# Designing an antibody Fv against a Methylobacterium protein

The starting design is an antibody Fv, a paired heavy and light variable domain, set against a carph-isopro domain-containing protein from an unclassified Methylobacterium. All structures here are modelled, and every verdict on binding is a prediction drawn from a computed interface, not a measurement.

Target sequence, possibly a single domain: MSKVKGIIDRFDSAYEVARALNLRNTTQVAQMIKRDSIPAWHWVRLVEAGKERGIVITFEELARMHARPTLTTARPIQLAH

Starting design: VH: QVQLQQSDAELVKPGASVKISCKASGYTYGYPYIHWVKQKPEQGLEWIGYINIKTGNTKYNEKFKGKATLTADKSSSTAYMQLNSLTSEDSAVYFCKMGPESYWGQGTTLTVSS VL: DIVMTQSQKFMSTSLGNRVSVTCKASQNVGDDVAWFQQKPGQSPKTLIYSADLRYSGVPDRFTGSGSGTDFTLTINNVQSEDLAEYFCQQSENGPKTFGGGTKLEIK

Here is the predicted structure of the unmutated complex.
């Protein structure tokens, strides 16, 4: 399941998420789910909207969802020479 | 894994009231909304409304205001739907669900018969 | 209220065939459409969300398409376990509303 889908499902609807993020409609929410990414400029409003509704969403959680692998899974950088 | 367990089928007379329960168990982190849906035999589904079990906030389909009353017991993770002034039109299977599209209870059959 | 219309109440097909179930919204609902499968005697199960995304564990022979007002659930390589009723649902605006359902029979 998409990690973003897991966040969106905590709300009563994708419509409520679109309203909280001041989006015109739910298409942008659907695109976030499809890309499995929430643009960072939405994070503050998303966390605040969650608090208003008894939904826990943290900035750490959002950051980890968007982080690149940090350890042995990283590919070595190839030097020109 | 989330599971939603609903109360048993009910056979009741017109004019009575009934209270259907929906108990959530398993991993329910972050899913405070329980939605209720009515399904009549050989007909479509109707959304009744929701309750936020953490805040107590409700929203109703206008069609069901006065017919349905949604409550919750946060400590037991149980949502309730009371249906009042029952008529044969209320005979249906009633589902609870958690999340917009994710988890459904098994359904509770209500039969209103004289 | 937004009316979701599934014009075909019944469809009949054979194993291995491709079928398409359609749903029309009375006004623009963007991509906020889900498709559910309900087998006899069971509760509904989510197949598709956001018009064209498969829910976890749903076989890729189920595909969703459409945007705005016209939506389609396509079942490729129909299997015997696909005997069910299929519903669309919008959650874009107003009370959530469902299509009337399409019953799929397997010969």
């Amino acid at each position: 399941m998409s990690k973003v889908k897991g966040i969106i499902d905590r709300f009563d609807s994708a419509y409520e998420v679109a309203r909280a993020l001041n989006l015109r409609n739910t298409t942008q929410v659907a695109q976030m789910i499809k890309r499995d990414s929430i643009p960072a400029w939405h994070w503050v409003r998303l966390v605040e909207a969650g608090k208003e509704r008894g939904i826990v969403i943290t900035f750490e959680e959002l950051a980890r969802m968007h982080a690149r692998p940090t350890l042995t899974t990283a590919r070595p950088i190839q030097l020109a020479h | 894994q989330v599971q939603l367990q609903q109360s048993d089928a009910e056979l009741v007379k017109p004019g009575a009231s009934v209270k259907i329960s929906c108990k959530a168990s398993g991993y329910t982190y972050g899913y405070p909304y329980i939605h209720w849906v009515k399904q009549k035999p050989e007909q479509g589904l109707e959304w009744i409304g929701y309750i936020n079990i953490k805040t107590g906030n409700t929203k109703y389909n206008e069609k069901f205001k006065g017919k349905a009353t949604l409550t919750a017991d946060k400590s037991s993770s149980t949502a309730y739907m009371q249906l009042n002034s029952l008529t044969s039109e209320d005979s249906a299977v009633y589902f609870c669900k958690m999340g917009p599209e994710s988890y459904w209870g098994q359904g509770t059959t209500l039969t209103v018969s004289s | 209220d937004i009316v979701m219309t599934q014009s075909q109440k019944f469809m009949s097909t054979s194993l291995g065939n491709r079928v398409s179930v359609t749903c029309k919204a009375s006004q623009n609902v963007g991509d906020d459409v889900a498709w559910f499968q309900q087998k006899p005697g069971q509760s509904p199960k989510t197949l598709i969300y956001s018009a064209d995304l498969r829910y976890s564990g749903v076989p890729d022979r189920f595909t969703g398409s459409g945007s705005g007002t016209d939506f389609t659930l396509t079942i490729n390589n129909v299997q015997s376990e696909d005997l069910a009723e299929y519903f669309c649902q919008q959650s874009e605006n107003g009370p959530k509303t469902f299509g009337g359902g399409t019953k799929l029979e397997i010969k």

Residues are numbered sequentially along each chain, not by an antibody numbering scheme.

Heavy Y31 and P100 rest on target D9, with Y31 also covering target R10. Heavy Y50 hydrogen-bonds to target D12, and heavy E101 forms a salt bridge with target K5 while lying close to the like-charged D9. Light Y49 lies against target K5, light D31 against target A30, and light E92 hydrogen-bonds to target T26. Target K34 pairs with light D52 and rests against light L53.

Each round mutates the best design so far, called the parent.

## Round 1

The heavy Y31→W / light Y55→V / light E92→L variant shows greatly reduced predicted binding. Leucine cannot make the glutamate's hydrogen bond to target T26, tryptophan adds bulk over target D9 and R10, and valine shortens a side chain that grazed target M1. No reliable pose emerges, so the cause stays open. The parent is kept.

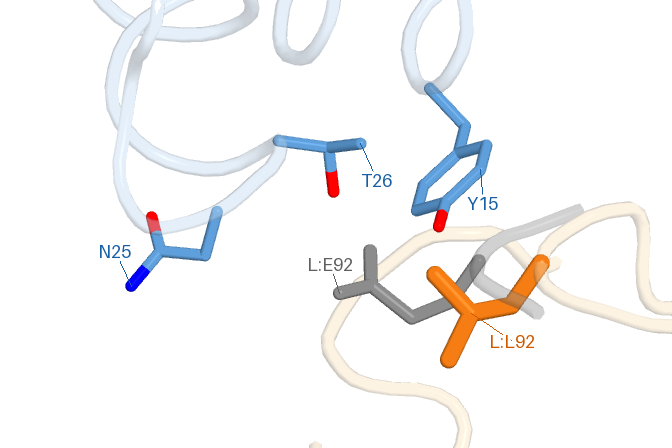
Light E92→L near target Y15, N25 and T26, with the old side chain gray, the new one orange and target residues blue. Here and below, any dashes link polar atoms that lie close in one sampled model; only those that persist from model to model count as bonds in the text.

## Round 2

With heavy G30→T / light Y49→L in place, predicted binding falls. Threonine restricts a flexible CDR-H1 position beside target R10, and leucine removes the framework ring lying on target K5. Either could matter, but the variant cannot be placed with confidence and is dropped.

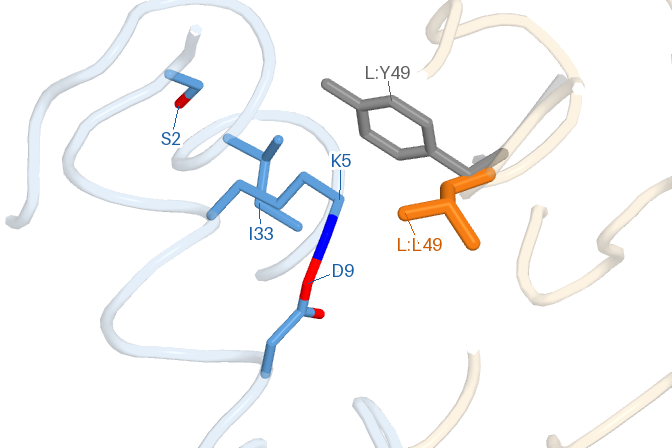
Light Y49→L with target S2, K5, D9 and I33.

## Round 3

With heavy Y33→E applied, binding is expected to be sharply reduced. This CDR-H1 tyrosine only brushes target R10 and I55, yet the variant has no dependable pose. Glutamate might seem a natural partner for the arginine, but it gives up the ring and brings negative charge toward target D12. The tyrosine stays.

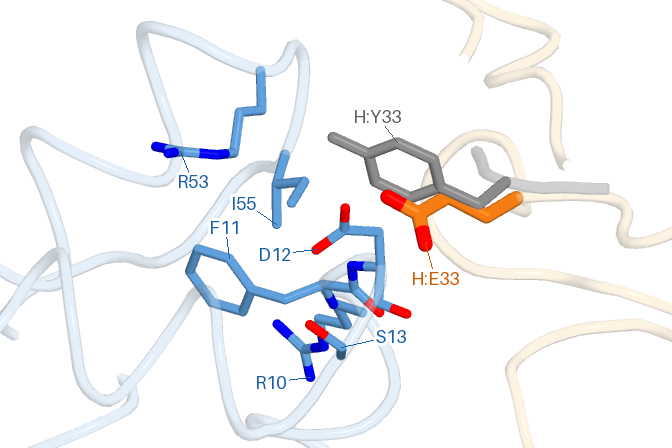
Heavy Y33→E, overlaid on the parent's pose, with target R10, F11, D12 and I55.

## Round 4

Benchmarked against the parent, heavy Y33→S ranks far lower for predicted binding. Again the pose is uncertain, and the mutation is discarded. Because a neutral replacement also fares badly, loss of the ring is a likelier explanation than charge. The tyrosine may support its loop in ways its faint target contacts do not reveal.

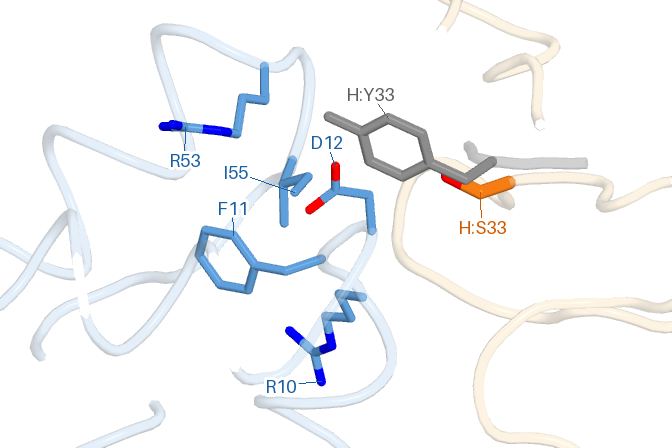
Heavy Y33→S, overlaid on the parent's pose, with target R10, F11, D12 and I55.

## Round 5

Following heavy S102→D, the complex shows impaired predicted binding. The CDR-H3 serine has no lasting target contact, and the variant has no trustworthy pose. A second carboxylate beside heavy E101 may be repelled by target D9. The serine is retained.

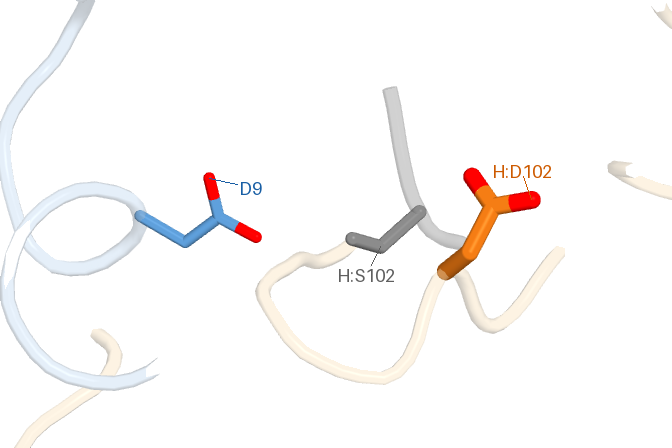
Heavy S102→D with target D9.

## Round 6

The light L53→G / S56→R / S91→Y variant shows reduced predicted binding. Glycine removes the side chain resting on target K34, arginine adds charge near target M1, and tyrosine enlarges a CDR-L3 residue that had no regular partner. Without a credible pose these effects cannot be separated, and the parent stands.

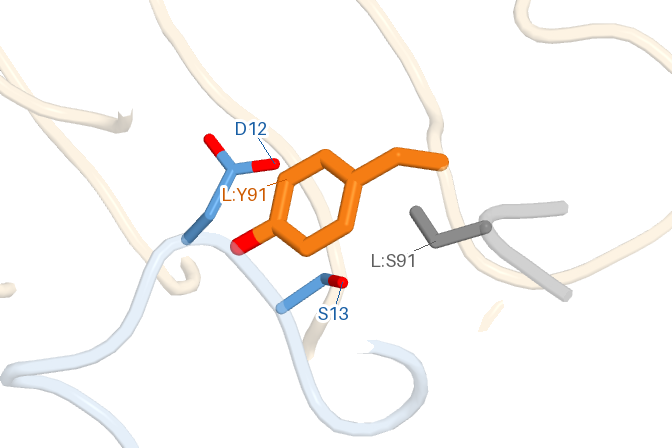
Light S91→Y with target D12 and S13.

## Round 7

With light D31→Y in place, predicted binding rises. The CDR-L1 aspartate lay against target A30, which offers its charge no partner. The tyrosine settles on target T27 in the same helix, and its broad ring probably suits that surface better. Across the interface, heavy K54 and T55 gain contact with target G54 and R53, respectively. This variant becomes the parent.

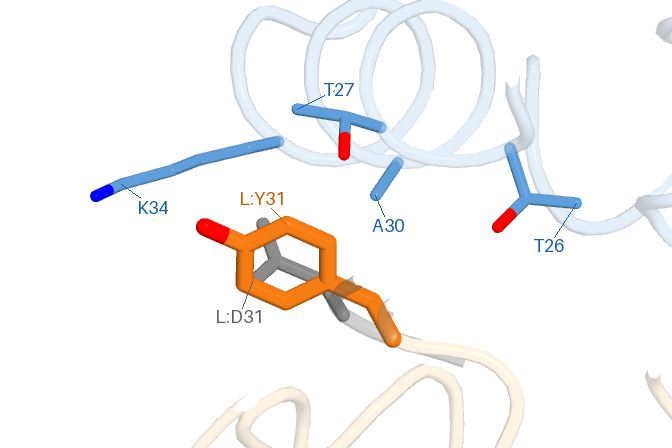
Light D31→Y with target T26, T27, A30 and K34.

## Round 8

With heavy Y50→F / heavy P100→A / light G94→P applied, binding is expected to be enhanced. Proline has no backbone NH to donate, whereas heavy A100 does, and its backbone now hydrogen-bonds to target D9. So do heavy S102 and the backbone of heavy E101.

Heavy Y50 was by now simply resting on target D12, and phenylalanine keeps that contact. Light P94 reaches target Y15, with which the glycine had no steady contact. The new bonding around D9 is a plausible source of the gain, though no mutation is tested alone. All three are carried forward.

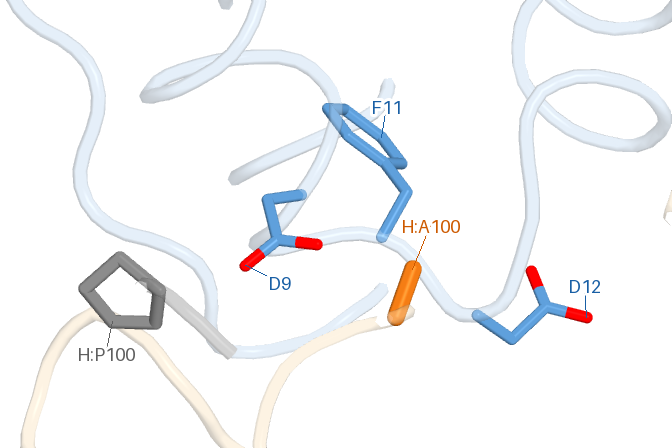
Heavy P100→A with target D9, F11 and D12, the old binder overlaid on the new pose.

## Round 9

Benchmarked against the parent, heavy N52→Q / T55→A / G99→E ranks far lower for predicted binding. In CDR-H2, the mutations lengthen a side chain that hydrogen-bonded to the backbone of target R53 and trim one that leaned on the same residue. In CDR-H3, glutamate puts an acid beside target D9. Repulsion is plausible, but no reliable pose confirms it. None is kept.

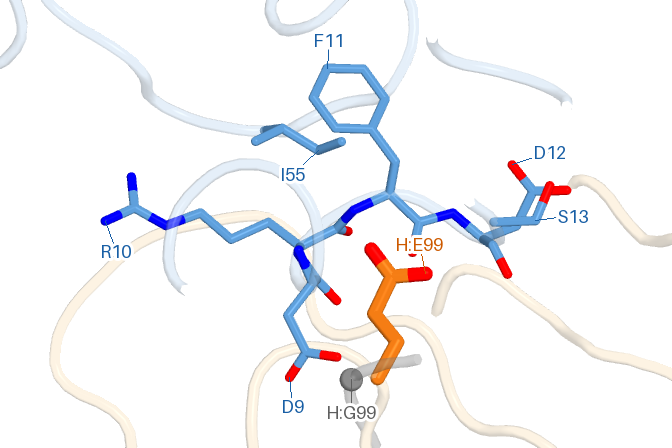
Heavy G99→E, overlaid on the parent's pose, with target D9, R10, D12 and S13.

## Round 10

Following heavy G99→Y / light Y55→K / light S91→D, the complex shows severely impaired predicted binding. Heavy Y99 reaches target D12 and S13, but the hydrogen bonds from heavy A100, E101 and S102 to target D9 disappear. Light K55 loses the tyrosine's hold on target M1, and light D91 only skims target S13, A14 and Y15. The new contacts, including light D32 on target T26, apparently do not repay these losses. The parent is unchanged.

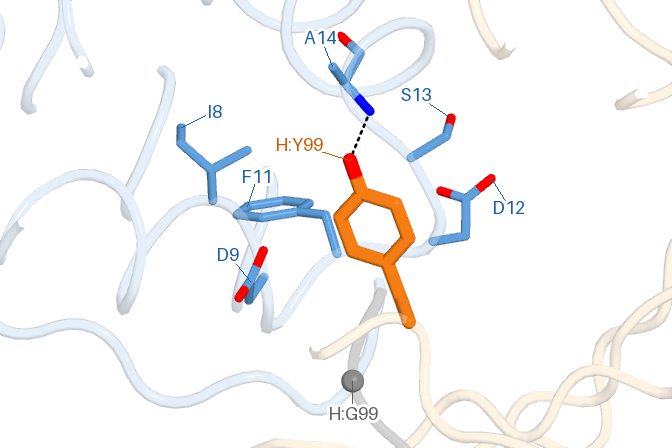
Heavy G99→Y with target D9, F11, D12 and S13.

## Round 11

The heavy K54→G / G99→R variant shows greatly improved predicted binding. Where glycine hardly reached target D9, heavy R99 forms a salt bridge with it, lies along target D12 and S13, and hydrogen-bonds to the D12 backbone. A long, positive side chain seems to suit this acidic patch in a way glutamate and tyrosine cannot, despite the nearby target K5.

Heavy position 54 gives up its contact with target G54, while heavy Y29 and Y31 form backbone-to-backbone hydrogen bonds with target V56 and G54, respectively. Removing the lysine may make room for this. Heavy Y31 leaves target R10, heavy P32 leaves target I55, and heavy A100 loses its backbone bond to target D9. The mutations cannot be credited separately, and both enter the new parent.

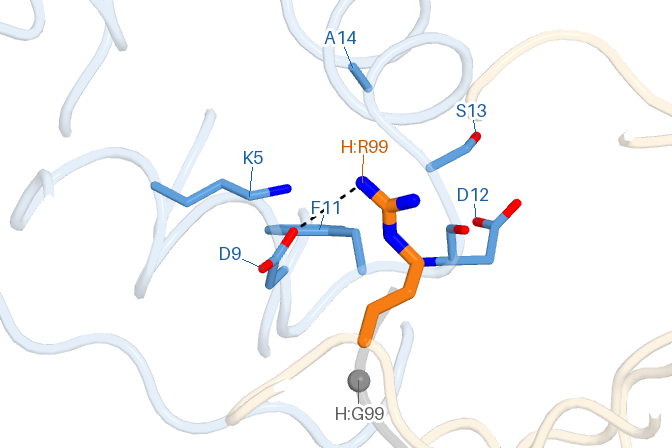
Heavy G99→R with target K5, D9, D12 and S13.

## Round 12

With heavy Y27→S in place, predicted binding falls steeply. The tyrosine has only a glancing contact with target R10, but without it CDR-H1 rearranges. Heavy Y29 and Y31 lose their backbone bonds to target V56 and G54, and Y31 moves to target G6 and D9. The ring probably braces the loop, and it is retained.

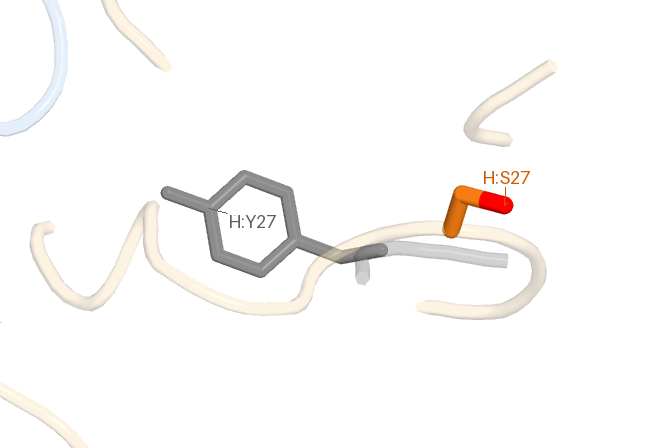
Heavy Y27→S, the old binder overlaid on the new pose, with no target residue close enough to draw.

## Round 13

With heavy H35→N applied, binding is expected to be reduced. Histidine sits against target D12, whereas asparagine hydrogen-bonds to it, and heavy Y33 gains a bond to target E16. These contacts do not explain the decline, a reminder that added hydrogen bonds need not improve a design. The histidine stays.

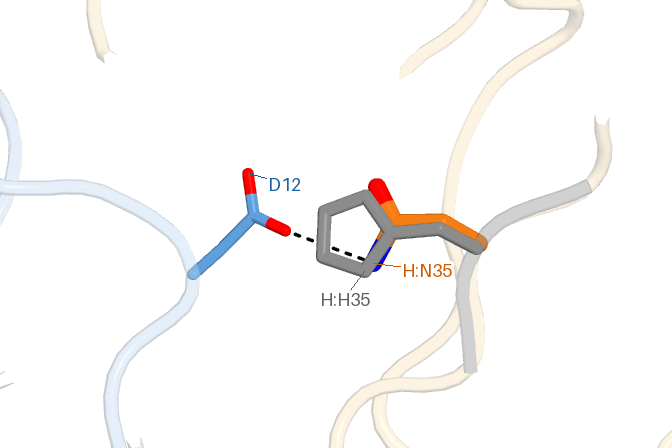
Heavy H35→N with target D12.

## Round 14

Benchmarked against the parent, light D32→M / Y49→Q ranks far lower for predicted binding. Light Y49 now spans target M1, S2, K5 and I33 and hydrogen-bonds to the S2 backbone. Glutamine keeps only K5 and adds a bond to target D9. Methionine trades the aspartate's hydrogen bond with target T26 for packing on T26 and A14. Light Y31 and S50 also lose their hold on target K34, suggesting a wider loosening of the light chain. Both mutations are rejected.

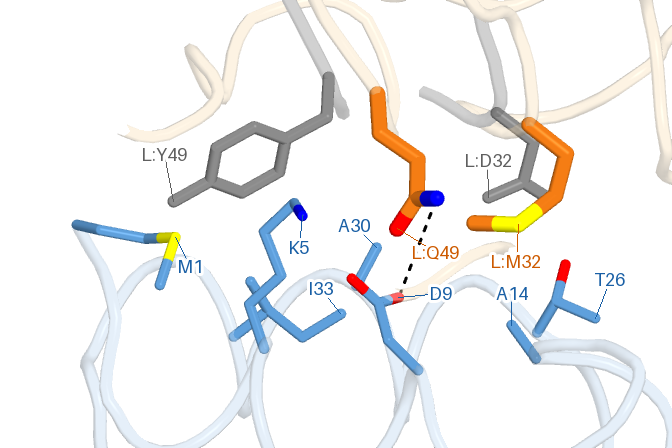
Light Y49→Q / D32→M with target M1, K5, D9, A14, T26 and I33.

## Round 15

Following light Y49→I / Y55→T, the complex shows severely impaired predicted binding. Isoleucine retains only target K5, and threonine leaves target M1 to graze K5. Light Y31 again slips off target K34, and heavy R99 no longer lies against target D12. The shorter, branched side chains seem unable to cover the target's N-terminus, so both tyrosines remain.

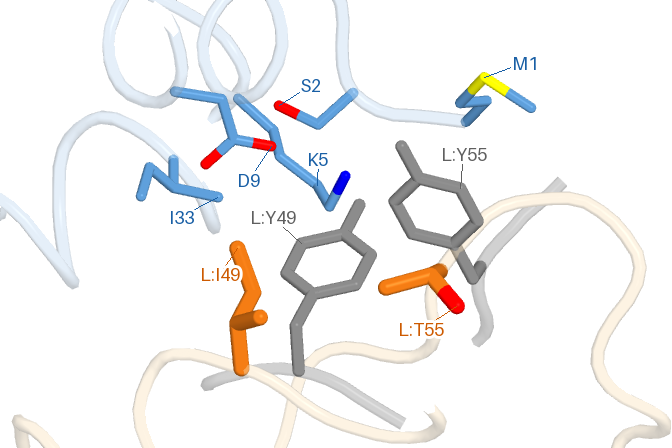
Light Y49→I / Y55→T with target M1, S2, K5 and I33.

## Round 16

The heavy G30→I / light S56→T variant shows greatly reduced predicted binding. Light position 56 just brushes target M1 either way. Heavy I30 and Y33 come to rest on target R10, while heavy Y29 leaves it and the CDR-H1 backbone bonds to target G54 and V56 vanish. Together with round 2, this suggests the loop needs glycine here, though neither round isolates it. The parent is kept.

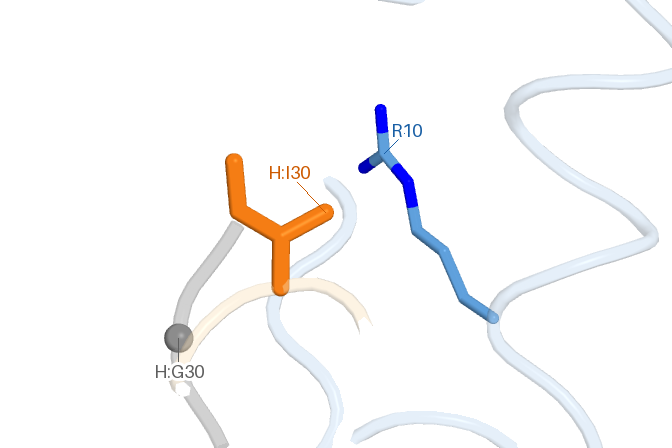
Heavy G30→I with target R10, the old binder overlaid on the new pose.

## Round 17

With heavy Y33→L / light Y49→F in place, predicted binding falls steeply. Leucine removes a ring that now lies on target F11 and D12, and phenylalanine lacks the hydroxyl that probably bonds to the target S2 backbone. The pose is too uncertain to apportion the loss, and neither mutation is adopted.

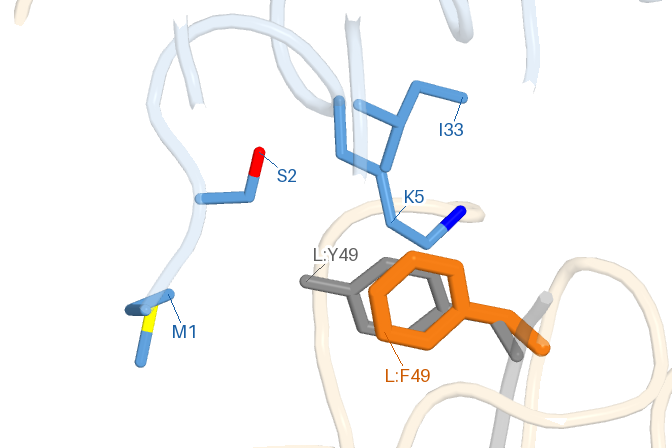
Light Y49→F with target M1, S2, K5 and I33.

## Round 18

With heavy F50→S / N52→Y / A100→Y applied, binding is expected to be sharply reduced. Serine removes the ring on target D12. One tyrosine replaces the asparagine bonded to the target R53 backbone, and the other may crowd CDR-H3 near target D9. No convincing pose is available to test these ideas, and the parent stands.

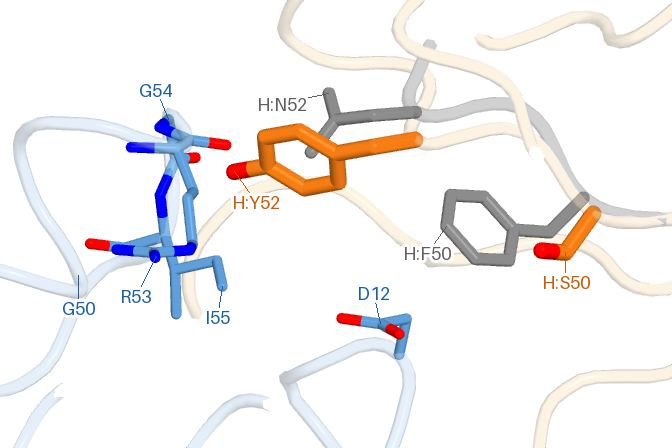
Heavy N52→Y / F50→S, overlaid on the parent's pose, with target D12, R53, G54 and I55.

## The final design

The best design is the round 11 variant, carrying heavy Y50→F / K54→G / G99→R / P100→A and light D31→Y / G94→P. Its modelled interface is confident, and its predicted binding is far better than that of the starting design.

Final sequence: VH: QVQLQQSDAELVKPGASVKISCKASGYTYGYPYIHWVKQKPEQGLEWIGFINIGTGNTKYNEKFKGKATLTADKSSSTAYMQLNSLTSEDSAVYFCKMRAESYWGQGTTLTVSS VL: DIVMTQSQKFMSTSLGNRVSVTCKASQNVGYDVAWFQQKPGQSPKTLIYSADLRYSGVPDRFTGSGSGTDFTLTINNVQSEDLAEYFCQQSENPPKTFGGGTKLEIK

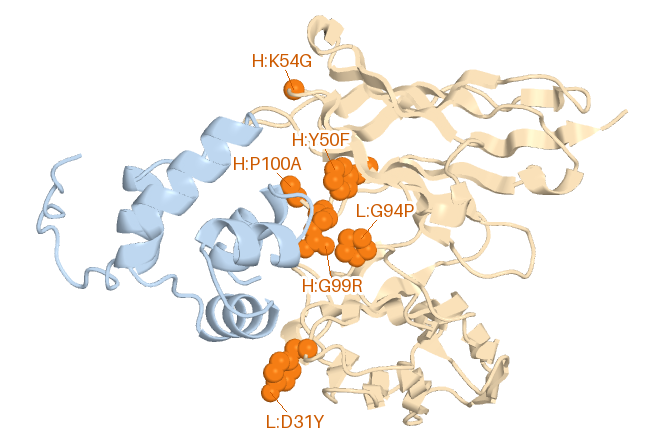
The whole final complex, with the target pale blue, the binder pale orange and side chains that differ from the start as orange spheres.

## What the target wants

Around target D9 to S13, the predictions favor arginine at heavy 99, with the rings of heavy Y33, H35 and F50 against target D12 and light K96 bonded to its backbone. Target G54 and V56 offer backbone partners to CDR-H1, an arrangement that appears to depend on heavy Y27 and G30. Heavy N52 and T55 hold the adjoining target R53.

On the light chain, the predictions favor tyrosines at 49 and 55 over the target's N-terminus, and at 31 along target T27, A30 and K34. Light D52 supplies an acid for target K34 while L53 rests against it, and light D32 and E92 hydrogen-bond to target T26 and the A14 backbone, respectively.

The predictions disfavor extra acids in CDR-H3 near target D9, branched residues at heavy 30, and replacement of heavy Y27, heavy Y33 or light Y49. The evidence is firmest for light Y31 and heavy Y27, Y33 and H35, which are tested singly; the other preferences are inferred from contacts or from combined mutations, apart from the lone test of an acid at heavy 102.